Interviewer: Which surface of the target does this nanobody cover?

Designer: A patch of beta strands and neighbouring loops on copper resistance protein C from Dyella, offering exposed backbone and a mix of hydrophobic and polar side chains. All the structures and changes in binding here are predictions, not measurements.

Interviewer: The target sequence is: MSLRHHFGTFLIAAACTVASLSASAHAILIDSTPKLNDTVSAGHVDMVFTYNSKIDQHRSRIVLVKEDKSETVLTIAANNTKPNELDTHADLTPGTYTIRWQALALDGHITRGDVPFTVTP

The starting nanobody is: QVQLQESGGGLVQPGGSLRLSCAASGFTSDYKFWSWVRQAPGEGREWVSTIRIDSGSTYYADSVKGRFTIARDNVKNTLYLLMDSLKSDDTAVYYCAREKEESLLGAYWGQGTQVTVSS

Predicted complex (target, then binder):
Amino acid sequence: MSLRHHFGTFLIAAACTVASLSASAHAILIDSTPKLNDTVSAGHVDMVFTYNSKIDQHRSRIVLVKEDKSETVLTIAANNTKPNELDTHADLTPGTYTIRWQALALDGHITRGDVPFTVTP
Amino acid sequence: QVQLQESGGGLVQPGGSLRLSCAASGFTSDYKFWSWVRQAPGEGREWVSTIRIDSGSTYYADSVKGRFTIARDNVKNTLYLLMDSLKSDDTAVYYCAREKEESLLGAYWGQGTQVTVSS
Repeated sequence: MSLRHHFGTFLIAAACTVASLSASAHAILIDSTPKLNDTVSAGHVDMVFTYNSKIDQHRSRIVLVKEDKSETVLTIAANNTKPNELDTHADLTPGTYTIRWQALALDGHITRGDVPFTVTP
Repeated sequence: QVQLQESGGGLVQPGGSLRLSCAASGFTSDYKFWSWVRQAPGEGREWVSTIRIDSGSTYYADSVKGRFTIARDNVKNTLYLLMDSLKSDDTAVYYCAREKEESLLGAYWGQGTQVTVSS
């Protein structure tokens, strides 16, 4: 008495979608408000950082660095219509400031840079 | 004094090819990012491609991936843009730009070279 199990060998034609290694797309800052070394009026300052490609708005960071080197992490607003932008704001008194930005590209790479600007009365 | 000078633009039929050049002088080695940016008439500037000269890493806008190739020649200190399968939408003035950061905000710019793709 023998029990034989024949499992048919299915050739699974895996469609090897060779994911073409596309050239890596780092998040590169292409425009900002305030502009590099800009002068803006004191009070409510709206800020926009525009990148070459889509970014992870939730895991990116915008840090305001003040003249005394103190730092404040700014809240980034979600922007579903412009996924290549980081939108934020702050209420600023006169002085010199630097935005230290950190953008997480959707390919997982992190890029960084600085945008200095001046606030006048 | 730093300088960038683009060349190689011209008139080409759709589906054609061009090679742009950008000769550079006067930059220190910390200017690691070298880019092509284009501007069509009446439009804002559109980033096209970047090479990082220390690593050789390259990046492309989605509109040009698979058609354009960025490259450089260290000996001649020259940046190239090899453009294949050109379309009317590629008609623009092409600028090269050079920067220290992953940014175009503080870039030095050349004078531009005209590319015209006419049907």

With each chain numbered sequentially, how do the two meet?

Designer: In the binder's CDR3 loop, Glu102 and Leu104 form backbone hydrogen bonds with target Leu29, while Leu105 lies against target Leu29, Asp31, Leu36 and Val115. Framework Trp47 and CDR2 Thr50 cover target Ile28. This is our first reference, meaning the best design so far, on which each new design is built and against which it is judged.

Interviewer: What happens with Y59T in CDR2 and L104Y in CDR3?

Designer: The design is predicted to bind far worse. In the reference, Tyr59 rests on target His26 and Leu104 on target Ile30. With one shortened and the other enlarged, no reliable binding arrangement emerges, and neither mutation can be blamed alone.

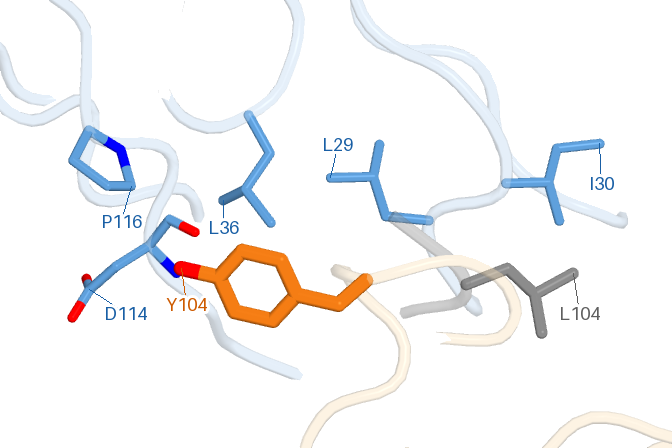
L104Y overlaid on the reference pose, with the old side chain gray, the new one orange, and target residues including Leu29 and Ile30 blue. These views use one predicted model apiece and draw its polar contacts as dashes; the description keeps to bonds found in a majority of the models.

Interviewer: And L104Y paired with S103R?

Designer: Predicted binding is again far worse. Binder Ser103 only grazes target Ile28 and Leu29. Two bulky replacements might disturb the backbone pairing there, though the complex is too uncertain to show it.

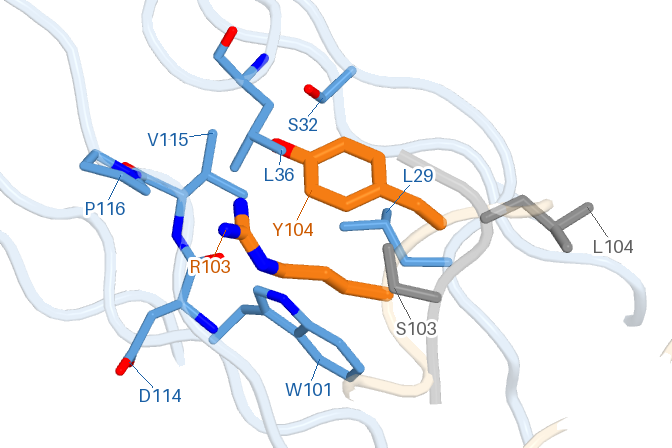
S103R and L104Y overlaid on the reference pose, near target Leu29, Trp101 and Asp114.

Interviewer: What about L104I alone?

Designer: It is predicted to bind worse. Leucine bonds to target Leu29 through its backbone and touches Ile30, whereas the isoleucine design cannot be placed confidently. Both residues are hydrophobic and equal in size, so shape probably matters here.

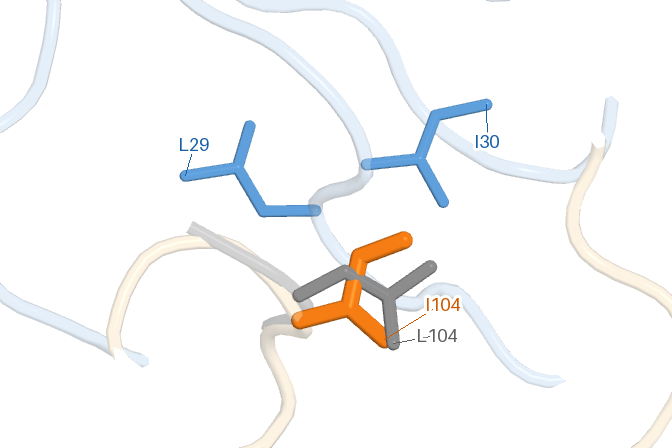
L104I beside target Leu29 and Ile30.

Interviewer: How do E101A and S103G fare in CDR3?

Designer: Far worse, by prediction. Alanine removes a negative charge near target Asp114, which might seem helpful, but the binder has no dependable placement. Glycine could loosen the loop, although the pair leaves the cause open.

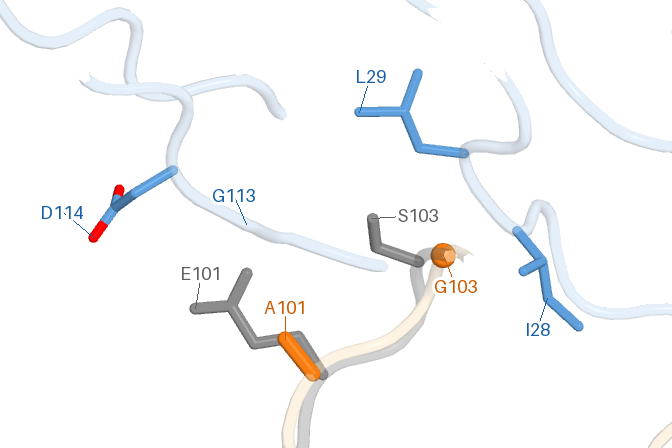
E101A and S103G overlaid on the reference pose, with target Ile28, Leu29, Gly113 and Asp114.

Interviewer: What do T50S and E101N do?

Designer: Predicted binding is about the same, so the reference stays. Asn101 sheds the charge near target Asp114 and meets Gly113, while Ser50 keeps little contact with target Ile28. The binder shifts, bringing its Phe33 onto Ile28 but losing the hydrogen bond from its Glu102 to target His26. Gains and losses may cancel.

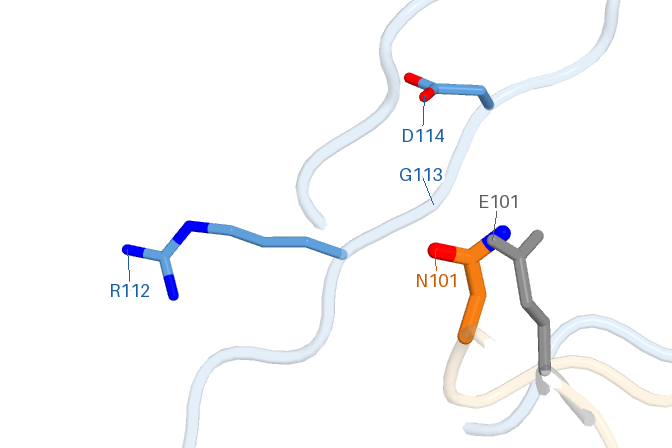
E101N beside target Arg112, Gly113 and Asp114.

Interviewer: And T58A in CDR2 with E102A in CDR3?

Designer: This design is predicted to bind better and becomes the reference. Ala102 gives up the hydrogen bond to target His26 but keeps the backbone bond to Leu29 and the contact with Thr111. Binder residue 58 stays peripheral, brushing target Ser24 instead of Ala23. Binder Tyr59 replaces Trp47 against target Ile28, and Glu101 reaches target Gly113. Perhaps accommodating a charge at 102 costs more than its hydrogen bond repays, but neither mutation is isolated.

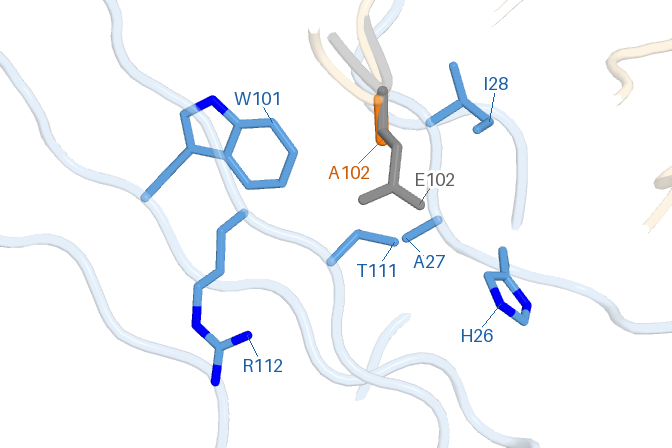
E102A among target His26, Ile28, Trp101 and Thr111.

Interviewer: With those alanines in place, what does Y59G do?

Designer: Binding is predicted to be better, and the glycine is carried forward. Tyrosine lies against target Ser24, His26 and Ile28 and hydrogen bonds to His26, while glycine merely skims Ser24, Ala25 and His26. The binder moves, suggesting that the ring, despite its contacts, holds it away from a better fit.

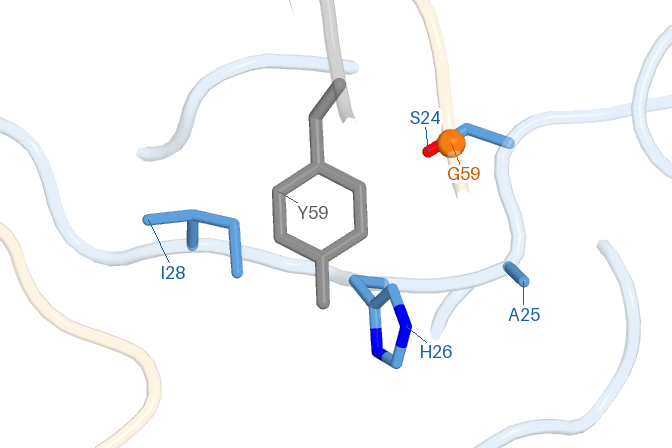
Y59G beside target Ser24, Ala25, His26 and Ile28.

Interviewer: Back in CDR3, how does S103V compare?

Designer: It is predicted to bind far worse. Serine hardly touches target Ile28 and Leu29, yet valine leaves the binding position unresolved. A branched side chain may fit poorly between the two binder residues that pair with the target backbone.

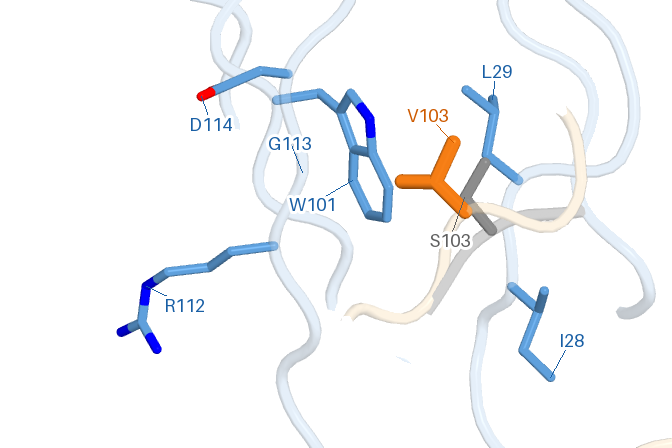
S103V near target Ile28, Leu29 and Trp101.

Interviewer: What about S103T together with L104I?

Designer: The prediction is far worse binding. Thr103 gains a hydrogen bond to the backbone of target Leu29, Ile104 keeps its own, and both Ile104 and binder Trp47 gain contact with target Ile30. Those contacts do not explain the loss. Both new side chains branch next to the backbone, which might strain the loop.

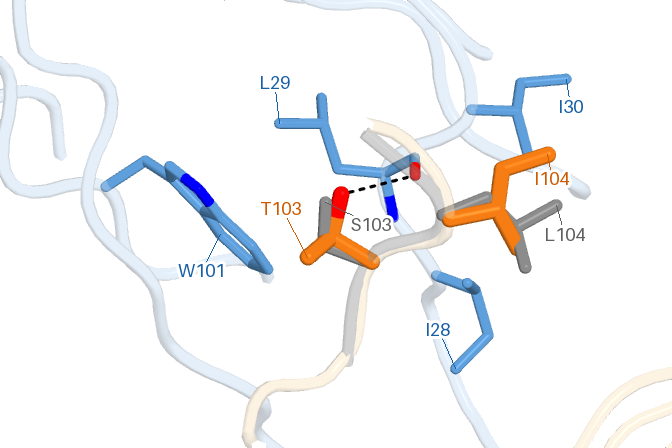
S103T and L104I with target Ile28, Leu29, Ile30 and Trp101.

Interviewer: And T50I with A102I?

Designer: That pair is predicted to bind far worse. Thr50 normally sits against target Ile28 and Ala102 against target Thr111, but with isoleucines no trustworthy complex appears. Either site may lack room for extra bulk.

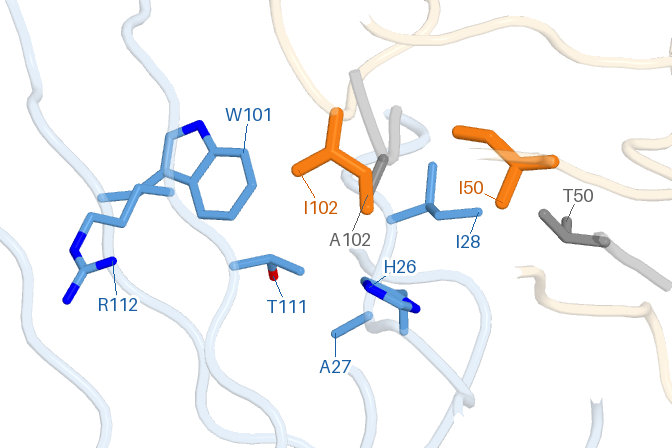
T50I and A102I near target His26, Ile28 and Thr111.

Interviewer: What do T50M and A102M give at the same sites?

Designer: Far worse predicted binding too. Methionine is unbranched and flexible, yet the contacts with target Ile28, Leu29 and Thr111 again become uncertain. That hints at a problem of size beyond branching.

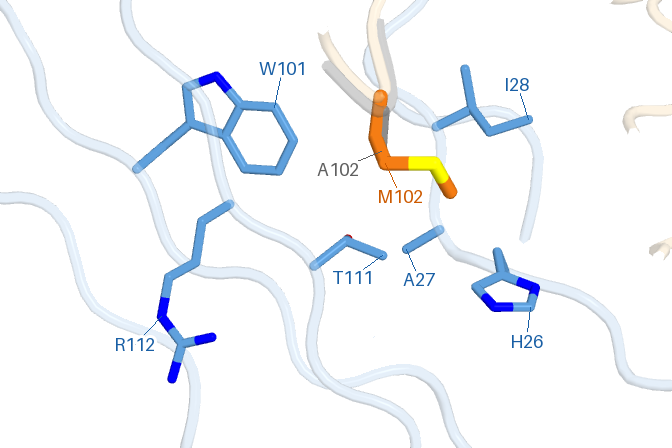
A102M among target His26, Trp101 and Thr111.

Interviewer: How does D54S in CDR2 fare?

Designer: It is predicted to bind far worse. Neither aspartate nor serine makes a consistent contact with the target, so the interface offers no explanation.

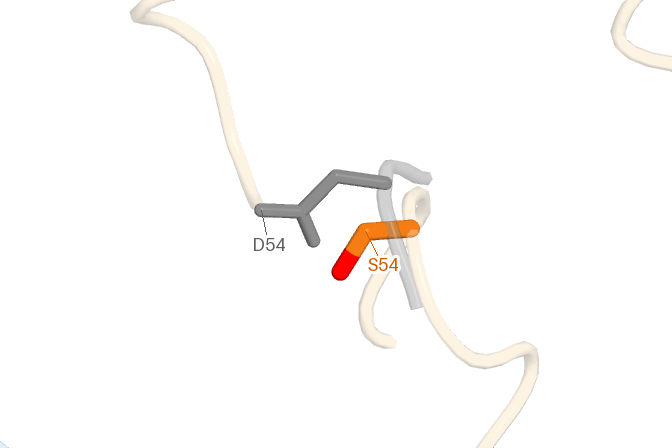
D54S, with no target residue close enough to be drawn.

Interviewer: What about A102G and L104I?

Designer: Binding comes out far worse in the prediction. Both positions make backbone bonds to target Leu29 in the reference, and the new design has no clear placement. Glycine may add too much flexibility, but L104I is already unfavorable alone in the starting design.

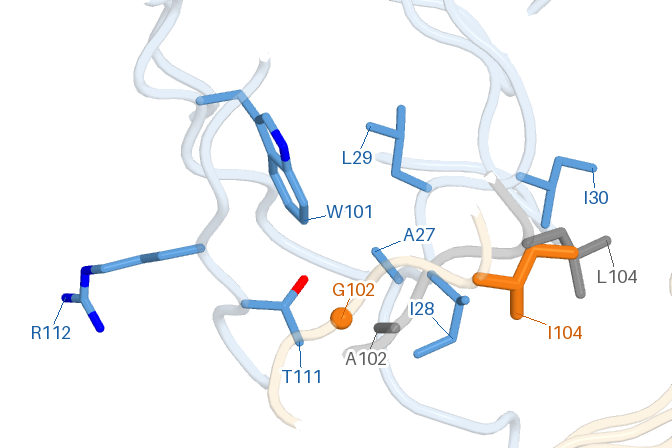
A102G and L104I with target Leu29, Ile30 and Thr111.

Interviewer: Over in CDR1, what does F33E do?

Designer: The design is predicted to bind worse. Phe33 has no lasting target contact, whereas glutamate hydrogen bonds to target His26. The binder shifts, its Ala102 meets target Ile28, and its Glu101 leaves target Gly113 and Asp114. That relieves a like-charge pairing but breaks a hydrogen bond the reference makes to the Asp114 backbone, apparently a poor trade.

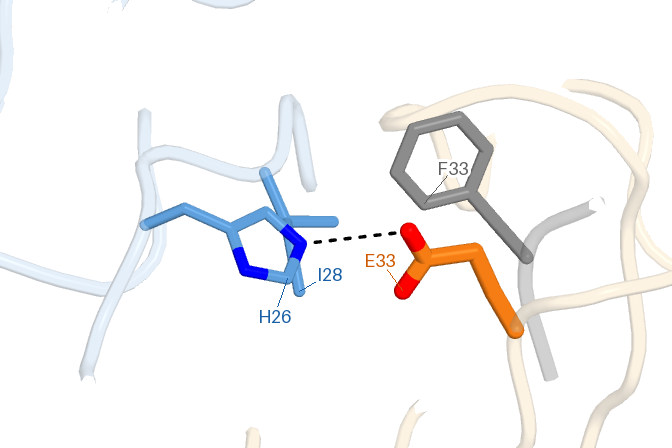
F33E beside target His26 and Ile28.

Interviewer: And R52K in CDR2 with A102E?

Designer: Predicted binding is far worse. Binder residue 52 has no stable target contact either way. Glu102 restores the hydrogen bond to target His26 and retains the Leu29 and Thr111 contacts, while the binder changes position. A bond to His26 evidently guarantees no benefit.

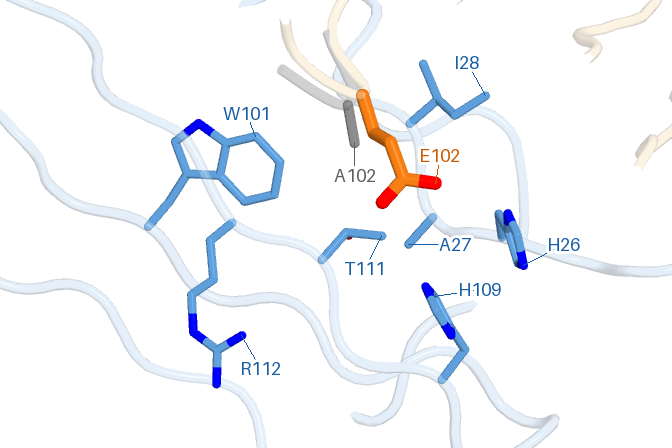
A102E near target His26, His109 and Thr111.

Interviewer: What if A102E comes with A58T, restoring both starting residues?

Designer: That is also predicted to bind far worse. Thr58 gains a backbone hydrogen bond with target Ser24, and Glu102 keeps alanine's contacts, but binder Glu101 loses its packing against target Gly113. Glutamate at 102 is common to both designs, which makes it a suspect without proving the case.

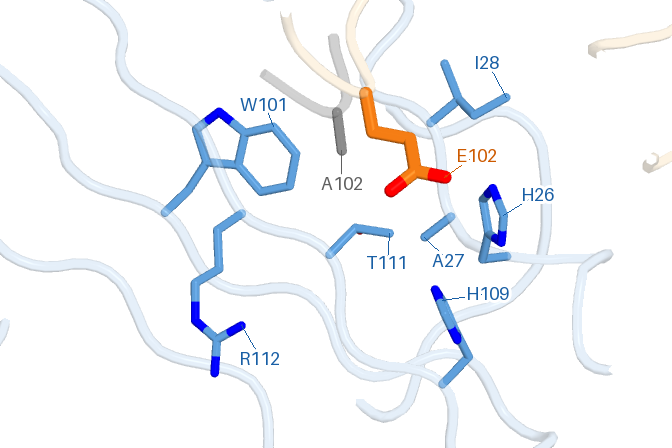
A102E with target Ile28, Trp101 and Thr111.

Interviewer: How about S57R in CDR2 and S103E?

Designer: They are predicted to make binding far worse. Ser57 lightly touches target His26, as Ser103 does target Ile28 and Leu29. With large charged replacements, the arrangement is uncertain. Glutamate may be unwelcome beside those hydrophobic residues, though arginine could contribute.

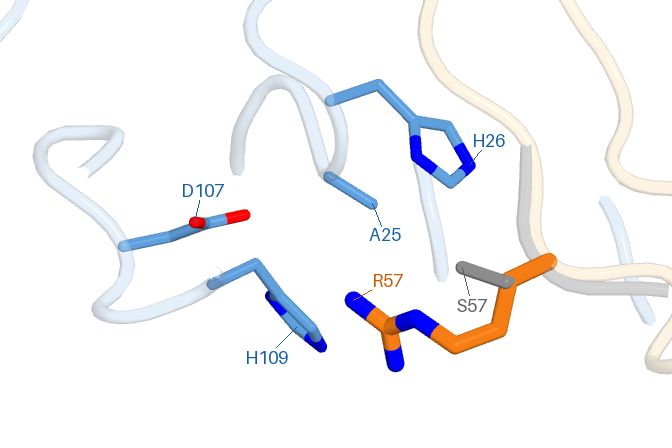
S57R overlaid on the reference pose, near target Ala25, His26, Asp107 and His109.

Interviewer: What do I53P in CDR2 and E99M in CDR3 give?

Designer: Better predicted binding, so both join the reference. Binder residue 53 makes no regular target contact before or after. Glu99 has none either, while Met99 just reaches target Ile28. The binder shifts and its Ser103 settles against target Leu29. Methionine may suit this hydrophobic neighbourhood, and proline may stiffen CDR2, but their effects cannot be separated.

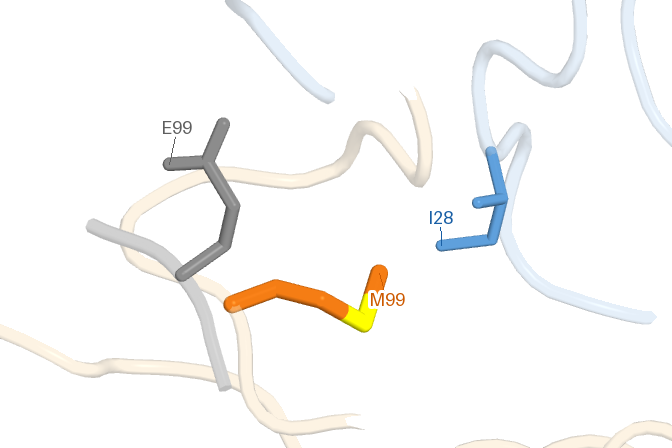
E99M beside target Ile28.

Interviewer: And G59V with E101L?

Designer: This design is predicted to bind far worse. Gly59 only brushes target His26, while valine presses on Ala25, and the binder moves. Leu101 still touches target Gly113 and removes the charge near Asp114, but loses the hydrogen bond to that residue's backbone. Either the lost bond or renewed bulk at 59 could be responsible.

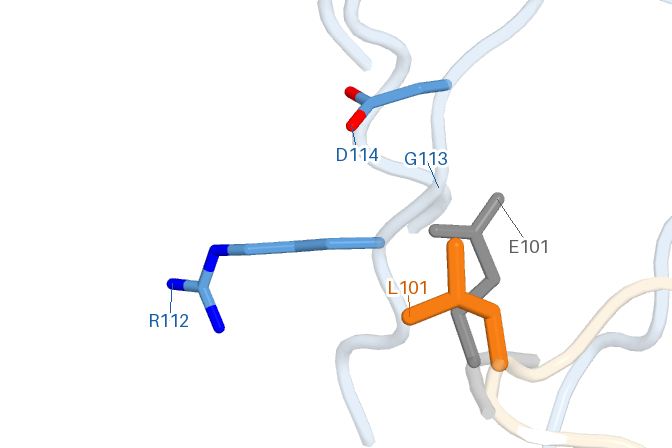
E101L beside target Arg112, Gly113 and Asp114.

Interviewer: Which design is best overall?

Designer: The one carrying I53P, T58A, Y59G, E99M and E102A. It is predicted to bind far better than the start, with a confidently modelled interface. Its sequence is: QVQLQESGGGLVQPGGSLRLSCAASGFTSDYKFWSWVRQAPGEGREWVSTIRPDSGSAGYADSVKGRFTIARDNVKNTLYLLMDSLKSDDTAVYYCARMKEASLLGAYWGQGTQVTVSS

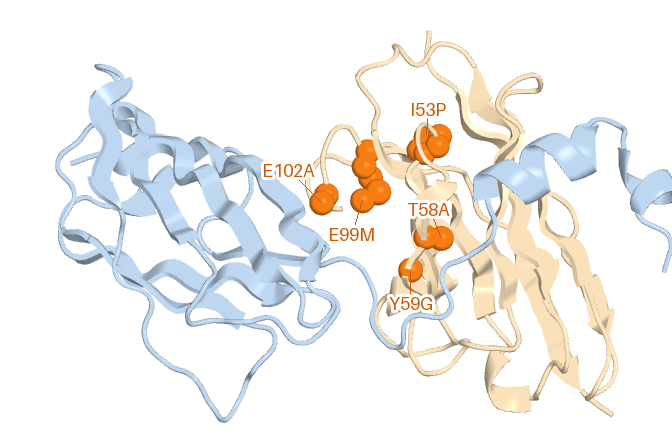
The whole final complex, with the target pale blue, the binder pale orange and the side chains that differ from the start as orange spheres.

Interviewer: So what does this target want from a binder?

Designer: The predictions favor a CDR3 whose residues 102 and 104 pair with the backbone of target Leu29. The preferred side chains are a small alanine at 102 against target Thr111, a compact serine at 103, and leucines at 104 and 105 over target Ile30, Leu29 and Leu36. At binder position 101, glutamate can hydrogen bond to the backbone of target Asp114 despite their like charges.

Around that core, binder Trp47 meets target Asn52, Thr50 meets target Ile28, and Ala58 meets target Ala19. The predictions also favor glycine at 59, and Pro53 with Met99 as a pair. They argue against branching at 103, isoleucine at 104, glutamate at 33 and serine in place of Asp54. Larger residues at 50 and at 102 through 104 look unfavorable too, though that evidence comes mostly from paired mutations. Preserving the fit along the target's backbone appears to count for more than adding hydrogen bonds to its His26.